# Mutating a helical minibinder against a bacterial acetyltransferase

The starting design was a 64-residue minibinder with three helices, which lay against a bacterial acetyltransferase mainly through its first helix, third helix and C-terminal tail. All structures and effects described here are model predictions, and none has been checked by experiment.

Target sequence: MQVFIKEFNELSLDELYDILSLRNEVFIVEQNCAYEDCDGKDKFCYHVYYKEGKEIIAYARILKKGLSYEEVSIGRVIIKKPYRRKRLAFELMKNAIEFIQVSLKEDSIRLSSQVYAKGLYESLGFKEVSDEYLEDNIPHIEMIYNTKI

Starting binder sequence: SENEKILDDFLNQIKRFIDEEDSEFKKYIEKLRKIAENGSKEELEEGKKEMVEEFEDDLLQKRR

Co-folded model of the target and the binder:
């Protein structure tokens, strides 16, 4: 399994297609939810993904400051169905966090978490910072990771 | 009961991310049902947390 982190312009056409195909498969087809997954932000992201051979099996995007929040953010987290049950989601998040801290030298990360998953984000070092709100009828909360307090 | 309502709400929140016919999910859901019937609210909350940890690759998926 190989780990890649590339800006949008560093992706090959095949890599971009495979990333968007995986997002379509998981977020729209598996979850049976029609929505516009390509939201105009992908061009301003670092794309984090795992490959097994030529296959992209896990993915997340790192959103630069000011794009969704003042802080850097992480979203579009996916483990491809056959590769689930191997604790890859936690590892993927740790790799993204490390890149933000070490390579981008950013102090803060903000994201939206399903409330039921709050404990996993707390284990990664995030703390809740908002009231609950609904997204797709699931309670969510904003959480922040700070390296400098 | 209050615990059974708490469990039903949790299962409703995660249902799009799981295959209801998957035997591992079924086993865990039955475990949580017994806790909801016979255990404390604290035991149920710990059980829900454990399920999310066990199935993080299925349940940590997020669009934002």
């Amino acid at each position: 399994m190989q780990v890649f982190i590339k800006e949008f312009n560093e992706l090959s056409l095949d890599e971009l297609y495979d990333i968007l195909s995986l997002r379509n498969e998981v977020f729209i087809v598996e979850q049976n939810c029609a929505y516009e997954d390509c939201d105009g932000k992908d061009k301003f992201c670092y794309h984090v993904y795992y490959k097994e051979g030529k296959e992209i099996i896990a993915y997340a995007r790192i959103l630069k400051k000011g794009l969704s929040y003042e802080e850097v953010s992480i979203g579009r987290v996916i483990i491809k169905k056959p590769y689930r049950r191997k604790r890859l989601a936690f590892e993927l998040m740790k790799n993204a966090i490390e890149f933000i801290q070490v390579s981008l030298k950013e102090d803060s990360i903000r994201l939206s978490s399903q409330v039921y998953a709050k404990g996993l984000y707390e284990s990664l070092g995030f703390k809740e910072v908002s009231d609950e709100y609904l997204e797709d009828n699931i309670p969510h909360i904003e959480m922040i990771y700070n390296t400098k307090i | 009961s209050e615990n059974e309502k708490i469990l039903d709400d949790f299962l409703n929140q995660i249902k799009r991310f799981i295959d209801e016919e998957d035997s591992e999910f079924k086993k865990y859901i039955e475990k949580l049902r017994k806790i909801a019937e016979n255990g404390s609210k604290e035991e149920l909350e710990e059980g829900k947390k454990e399920m999310v940890e066990e199935f993080e690759d299925d349940l940590l998926q997020k669009r934002r």

In the binder's first helix, Phe10, Gln13 and Ile14 gathered around target Tyr116. In the third, Asp57 hydrogen-bonded to the target backbone from Arg85 to Ala89, while Leu60 rested against target Ala89, Leu120 and Tyr121. The tail ran alongside target Arg76 and Val77, and acidic binder residues paired with target Arg85 and Arg87.

## F17L/D57F

Binder Phe17 touched target Gln31 and Ile138, and binder Asp57 bonded to the backbone of the target's Arg85 loop. The double mutation ranked far lower than the starting design.

The variant could not be placed reliably on the target. A phenylalanine side chain cannot accept hydrogen bonds as aspartate does, making D57F the likelier cause, although the mutations were not separated.

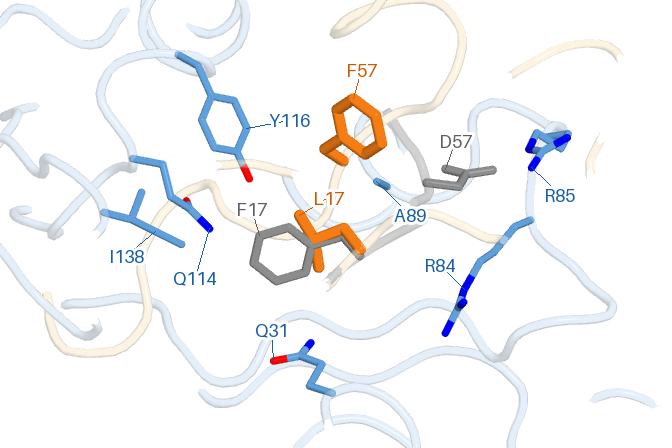
D57F and F17L laid onto the earlier design's pose, with old side chains gray, new ones orange and target residues, including Gln31, Arg85 and Ile138, blue. Each close-up shows one of several predicted models, with close polar atoms joined by dashes; some don't hold up in repeat predictions, and the text doesn't count them.

## V52K/E53M

Binder Val52 lay against target Tyr116 and Leu120, and its neighbor Glu53 also touched Leu120. This pair was predicted to diminish binding.

Lys52 stayed against target Tyr116 and bonded to its backbone but left Leu120, while Met53 only grazed target Arg87 and Leu120. Binder Glu24 also lost its salt bridge to target Arg85. Placing a charge beside a hydrophobic patch may have been costly, but either mutation could have been responsible.

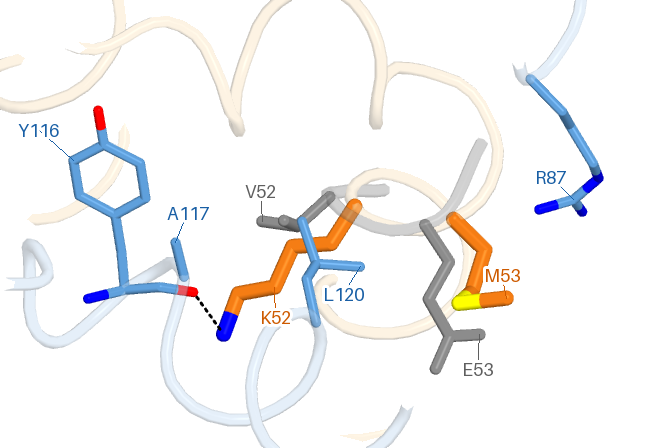
V52K and E53M beside target Arg87, Tyr116 and Leu120.

## Q61T

Binder Gln61, at the start of the tail, used its backbone to hydrogen-bond to target Gln114. Threonine was predicted to boost binding, and the variant became the parent sequence.

Thr61 nestled against target Ile78 and bonded to the backbone of target Ile79, while its own backbone engaged target Gln31. Binder Lys62 gained a hydrogen bond to target Tyr121, although the first helix gave up some contacts. The short, branched side chain probably suited this spot by offering a hydroxyl and a methyl close to the main chain.

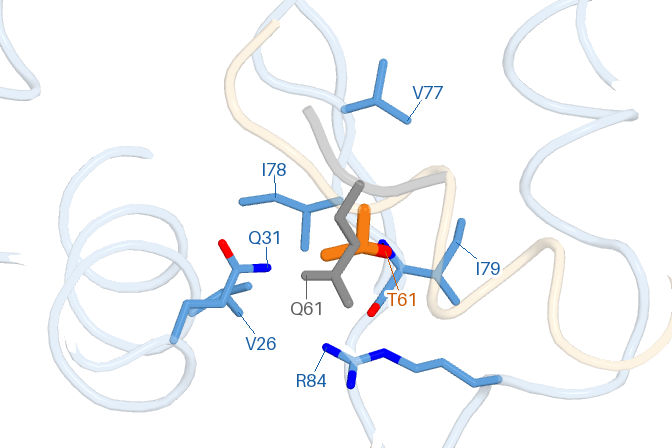
Q61T among target Gln31, Val77, Ile78 and Ile79.

## D58E

Binder Asp58 touched target Arg84 and formed a salt bridge with target Arg85. Lengthening it was predicted to be neutral, and the parent sequence was kept.

Glu58 preserved both interactions. These flexible arginines could apparently accommodate an acid of either length.

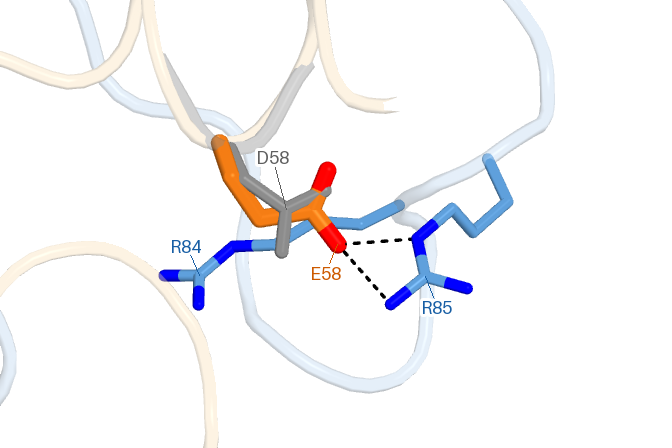
D58E next to target Arg84 and Arg85.

## E53F

In the parent sequence, binder Glu53 made only glancing contact with target Leu120. The phenylalanine variant ranked about level and was not carried forward.

The ring lay across target Phe90, Gly119, Leu120 and Ser123, and its backbone bonded to target Arg87. The contacts did not explain why this extra packing brought no predicted gain.

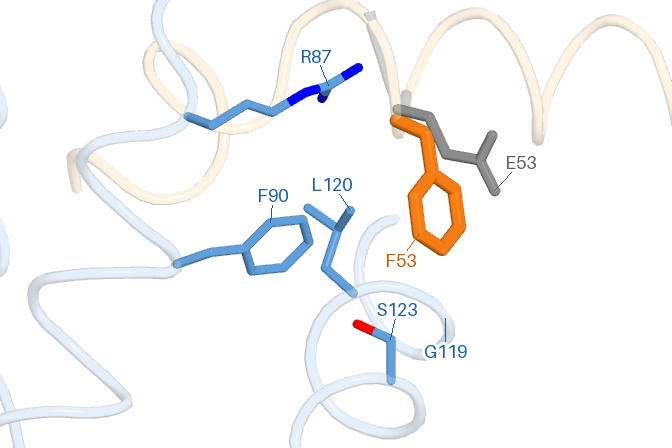
E53F with target Arg87, Phe90, Leu120 and Ser123.

## F17Y/R64Q

Binder Phe17 leaned on target Gln31, and the binder's terminal Arg64 formed a salt bridge with target Glu135. The variant came out ahead in the prediction, so both mutations joined Q61T in the parent sequence.

Tyr17 kept the Gln31 contact and added a hydrogen bond to target Gln114. Gln64 left Glu135 for target Ser112, and binder Arg16 picked up contacts with target Gln31 and Asp136. The added hydroxyl offered a plausible explanation, but so did a better-seated terminus, and neither mutation was tried alone.

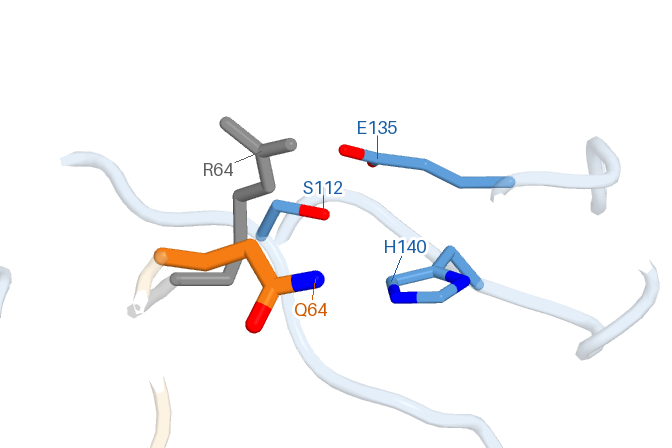
R64Q near target Ser112, Glu135 and His140.

## R63P

Binder Arg63 lay against target Phe27, Cys33 and Tyr35, and its backbone paired with that of target Arg76. Predicted affinity was lower with proline.

Pro63 still touched both aromatic rings but lost Cys33, and the backbone pairing passed to binder Gln64. The salt bridge from binder Arg16 to target Asp136 also disappeared. Proline restricts the main chain and lacks an amide hydrogen, so it may have shifted the tail in this background.

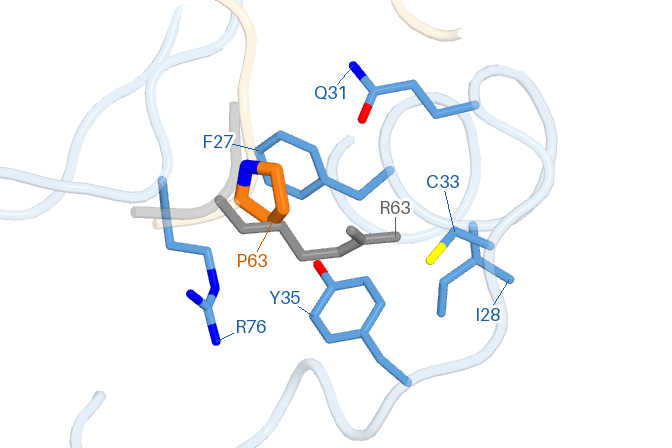
R63P among target Phe27, Cys33, Tyr35 and Arg76.

## R16A

Binder Arg16 touched target Gln31 and paired with target Asp136. Trimming it to alanine left predicted binding essentially unchanged, and the parent sequence stood.

Ala16 merely brushed Gln31. The salt bridge apparently contributed little, as is common for ion pairs that compete with water.

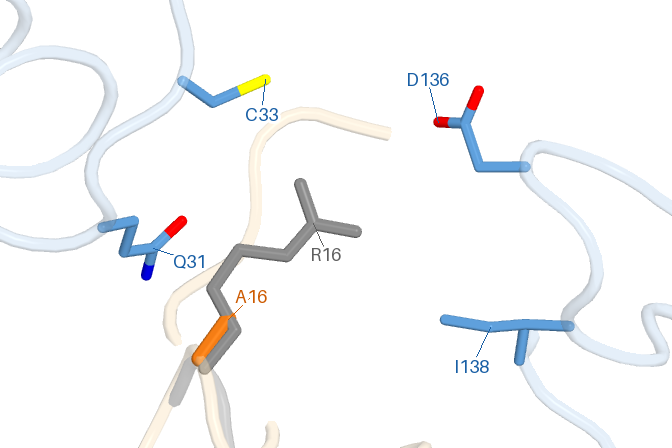
R16A near target Gln31, Asp136 and Ile138.

## L60M

Binder Leu60 occupied a hydrophobic patch formed by target Ala89, Phe90, Leu120 and Tyr121. Methionine was predicted to be neutral and was not adopted.

Met60 reached the same residues, suggesting that the patch accepted nonpolar side chains of this size, branched or not.

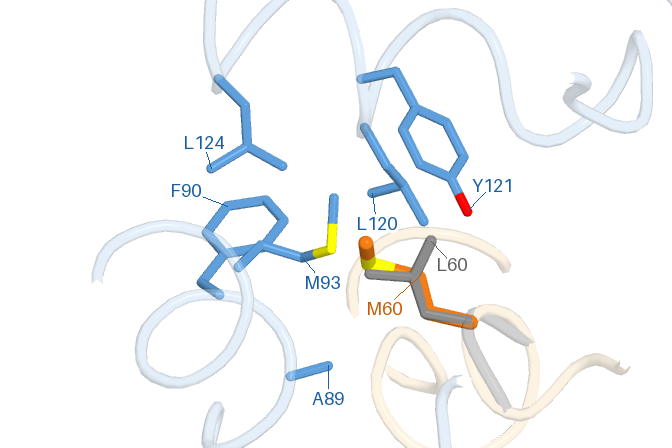
L60M with target Ala89, Phe90, Leu120 and Tyr121.

## E56A/R63P

Binder Glu56 formed a salt bridge with target Arg87 and touched target Phe90 and Leu120, while binder Arg63 contacted target Phe27, Cys33, Tyr35 and Arg76. The variant ranked alongside the parent sequence, which was retained.

Ala56 lost the salt bridge but kept the hydrophobic contacts. This time Pro63 rested against Arg76 and maintained the backbone pairing. Since R63P alone had ranked lower, E56A seemed to compensate, perhaps by letting the tail settle differently.

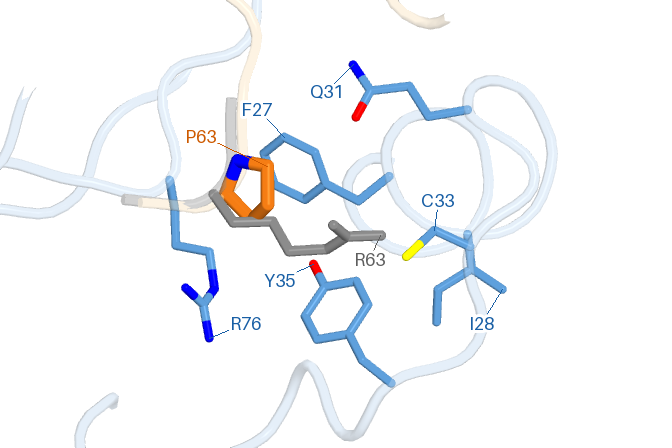
R63P in the E56A/R63P variant, with target Phe27, Tyr35 and Arg76.

## E53F/R63P

Binder Glu53 scarcely reached target Leu120, whereas binder Arg63 sat against target Phe27, Cys33 and Tyr35. Together the mutations were predicted to be neutral, and neither was kept.

Phe53 again covered the surface around target Phe90 and Leu120, and Pro63 held both its aromatic contacts and its pairing with target Arg76. Either the added packing or the preserved pairing may have offset the cost of proline.

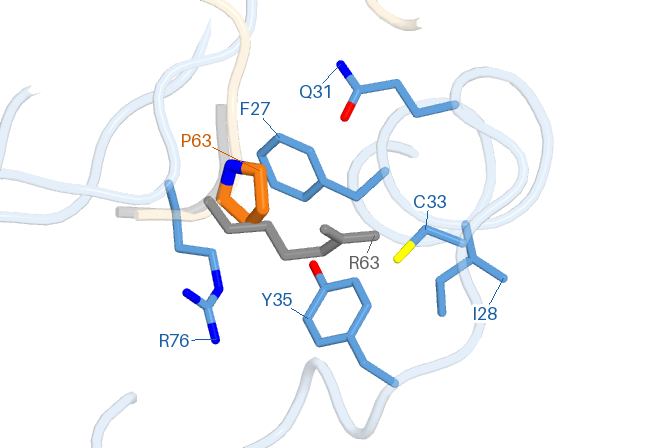
R63P in the E53F/R63P variant, with target Phe27, Tyr35 and Arg76.

## D57E/Q64F

Binder Asp57 hydrogen-bonded to the target backbone from Arg85 to Ala89, and binder Gln64 touched target Ser112. This variant was predicted to be strongly deleterious.

Glu57 kept those hydrogen bonds, while Phe64 left Ser112 and only skimmed target Gly75. Other contacts vanished, including that of binder Phe10 with target Tyr116. The longer acid may have displaced the binder in order to fit the loop, or the terminal ring may have been poorly accommodated. The contacts did not fully account for so large a drop.

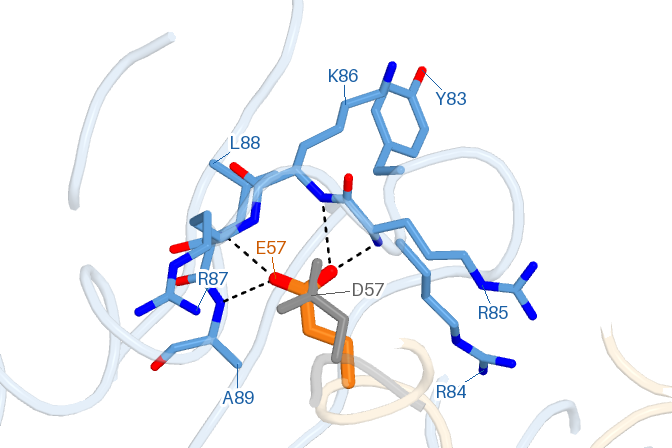
D57E beside the target segment from Tyr83 to Ala89.

## R16S

Binder Arg16, the partner of target Gln31 and Asp136, was next replaced with serine. Predicted affinity stayed about the same, and arginine remained in the parent sequence.

Ser16 made only faint contact with target Glu30 and Gln31. As with alanine, this suggested that the long, charged side chain was dispensable.

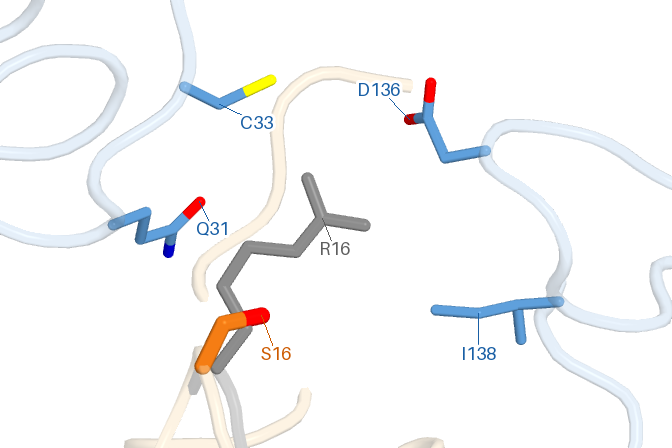
R16S near target Gln31, Cys33 and Asp136.

## F55S

Binder Phe55 rested against target Arg85. The serine variant came out behind in the prediction.

Ser55 had no lasting contact with the target, and binder Asp58 lost its salt bridge to Arg85, although binder Phe25 now touched that arginine. The ring at position 55 had probably both supplied a packing surface and held Arg85 within reach of the acid.

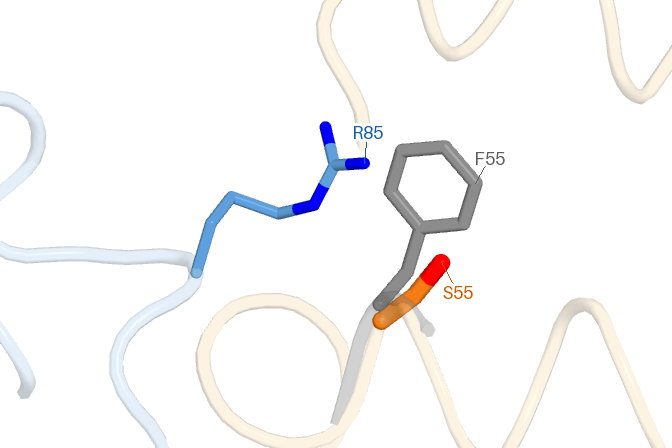
F55S beside target Arg85.

## R63Q

Binder Arg63 combined side-chain contacts to target Phe27, Cys33 and Tyr35 with backbone pairing to target Arg76. Glutamine was predicted to diminish binding.

Gln63 kept the pairing but abandoned the aromatic patch to hydrogen-bond with target His140, and binder Phe10 lost contact with target Tyr116. Taken with the proline variants, this suggested that position 63 needed both aromatic contact and backbone pairing, since only the variants that retained both had matched the parent sequence.

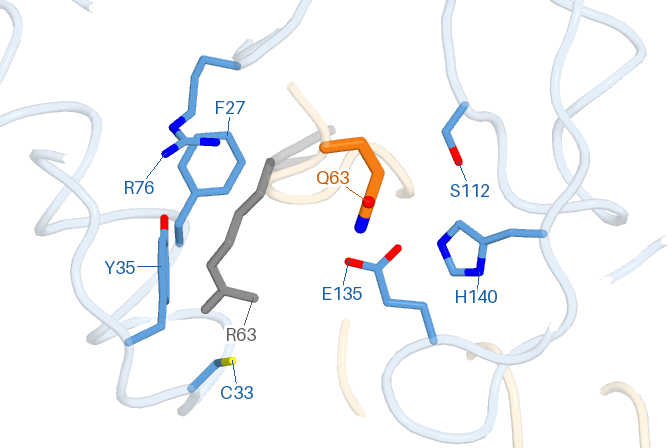
R63Q with target Phe27, Tyr35, Arg76 and His140.

## E54D/L59H

Binder Glu54 had only marginal contact with target Arg85, and binder Leu59 lay against target Tyr116. Predicted affinity was far lower for this variant.

Asp54 gained a salt bridge to Arg85, and His59 stayed on Tyr116 while its backbone bonded to target Gln114. Binder Asp19 and Asp58 lost their packing against target Lys81 and Arg84, respectively. These contacts did not readily explain the size of the loss. Partly burying a polar histidine could have contributed, as could aspartate's weaker preference for helices.

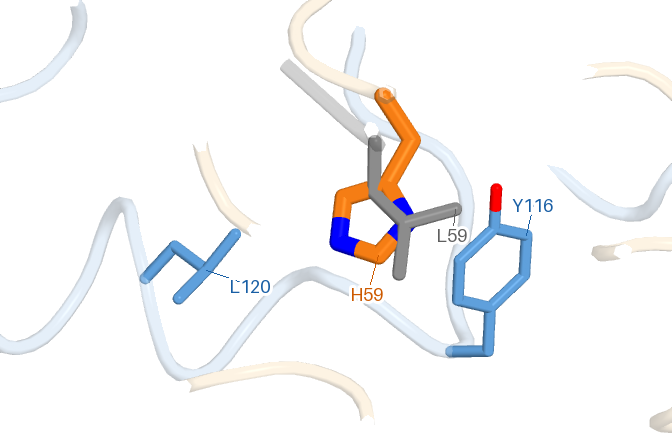
L59H beside target Tyr116 and Leu120.

## The final design: F17Y/Q61T/R64Q

The best design carried F17Y, Q61T and R64Q. It ranked higher than the start, and its interface was predicted with confidence.

Final binder sequence: SENEKILDDFLNQIKRYIDEEDSEFKKYIEKLRKIAENGSKEELEEGKKEMVEEFEDDLLTKRQ

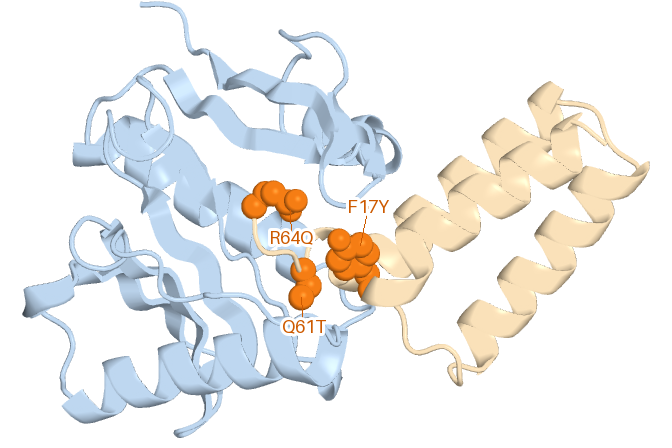
The final complex, with the target pale blue, the binder pale orange and side chains that differ from the start as orange spheres.

## What this target wants from a binder

The predictions favored keeping binder Asp57 against the backbone of the target's basic loop, supported by an aromatic ring at binder position 55 and an acid of either length at 58. Against the target surface around Tyr116 and Leu120, they favored retaining the binder's nonpolar Val52 and Leu59, with leucine or methionine at 60. The evidence for positions 52, 57 and 59 came only from double mutations.

In the binder's tail, they favored threonine at 61 and a residue at 63, most dependably arginine, that reached target Phe27 and Tyr35 while pairing with target Arg76. Binder Tyr17 and Gln64 were favored as a pair. Binder Phe10, Gln13, Ile14 and Lys62 also lined the interface but were never varied.

Little depended on the charge at binder position 16, and extra bulk at 53 brought no predicted gain alone. The predictions argued against serine at 55, glutamine or an uncompensated proline at 63, and V52K/E53M, and most strongly against the pairs that replaced Asp57 or Leu59.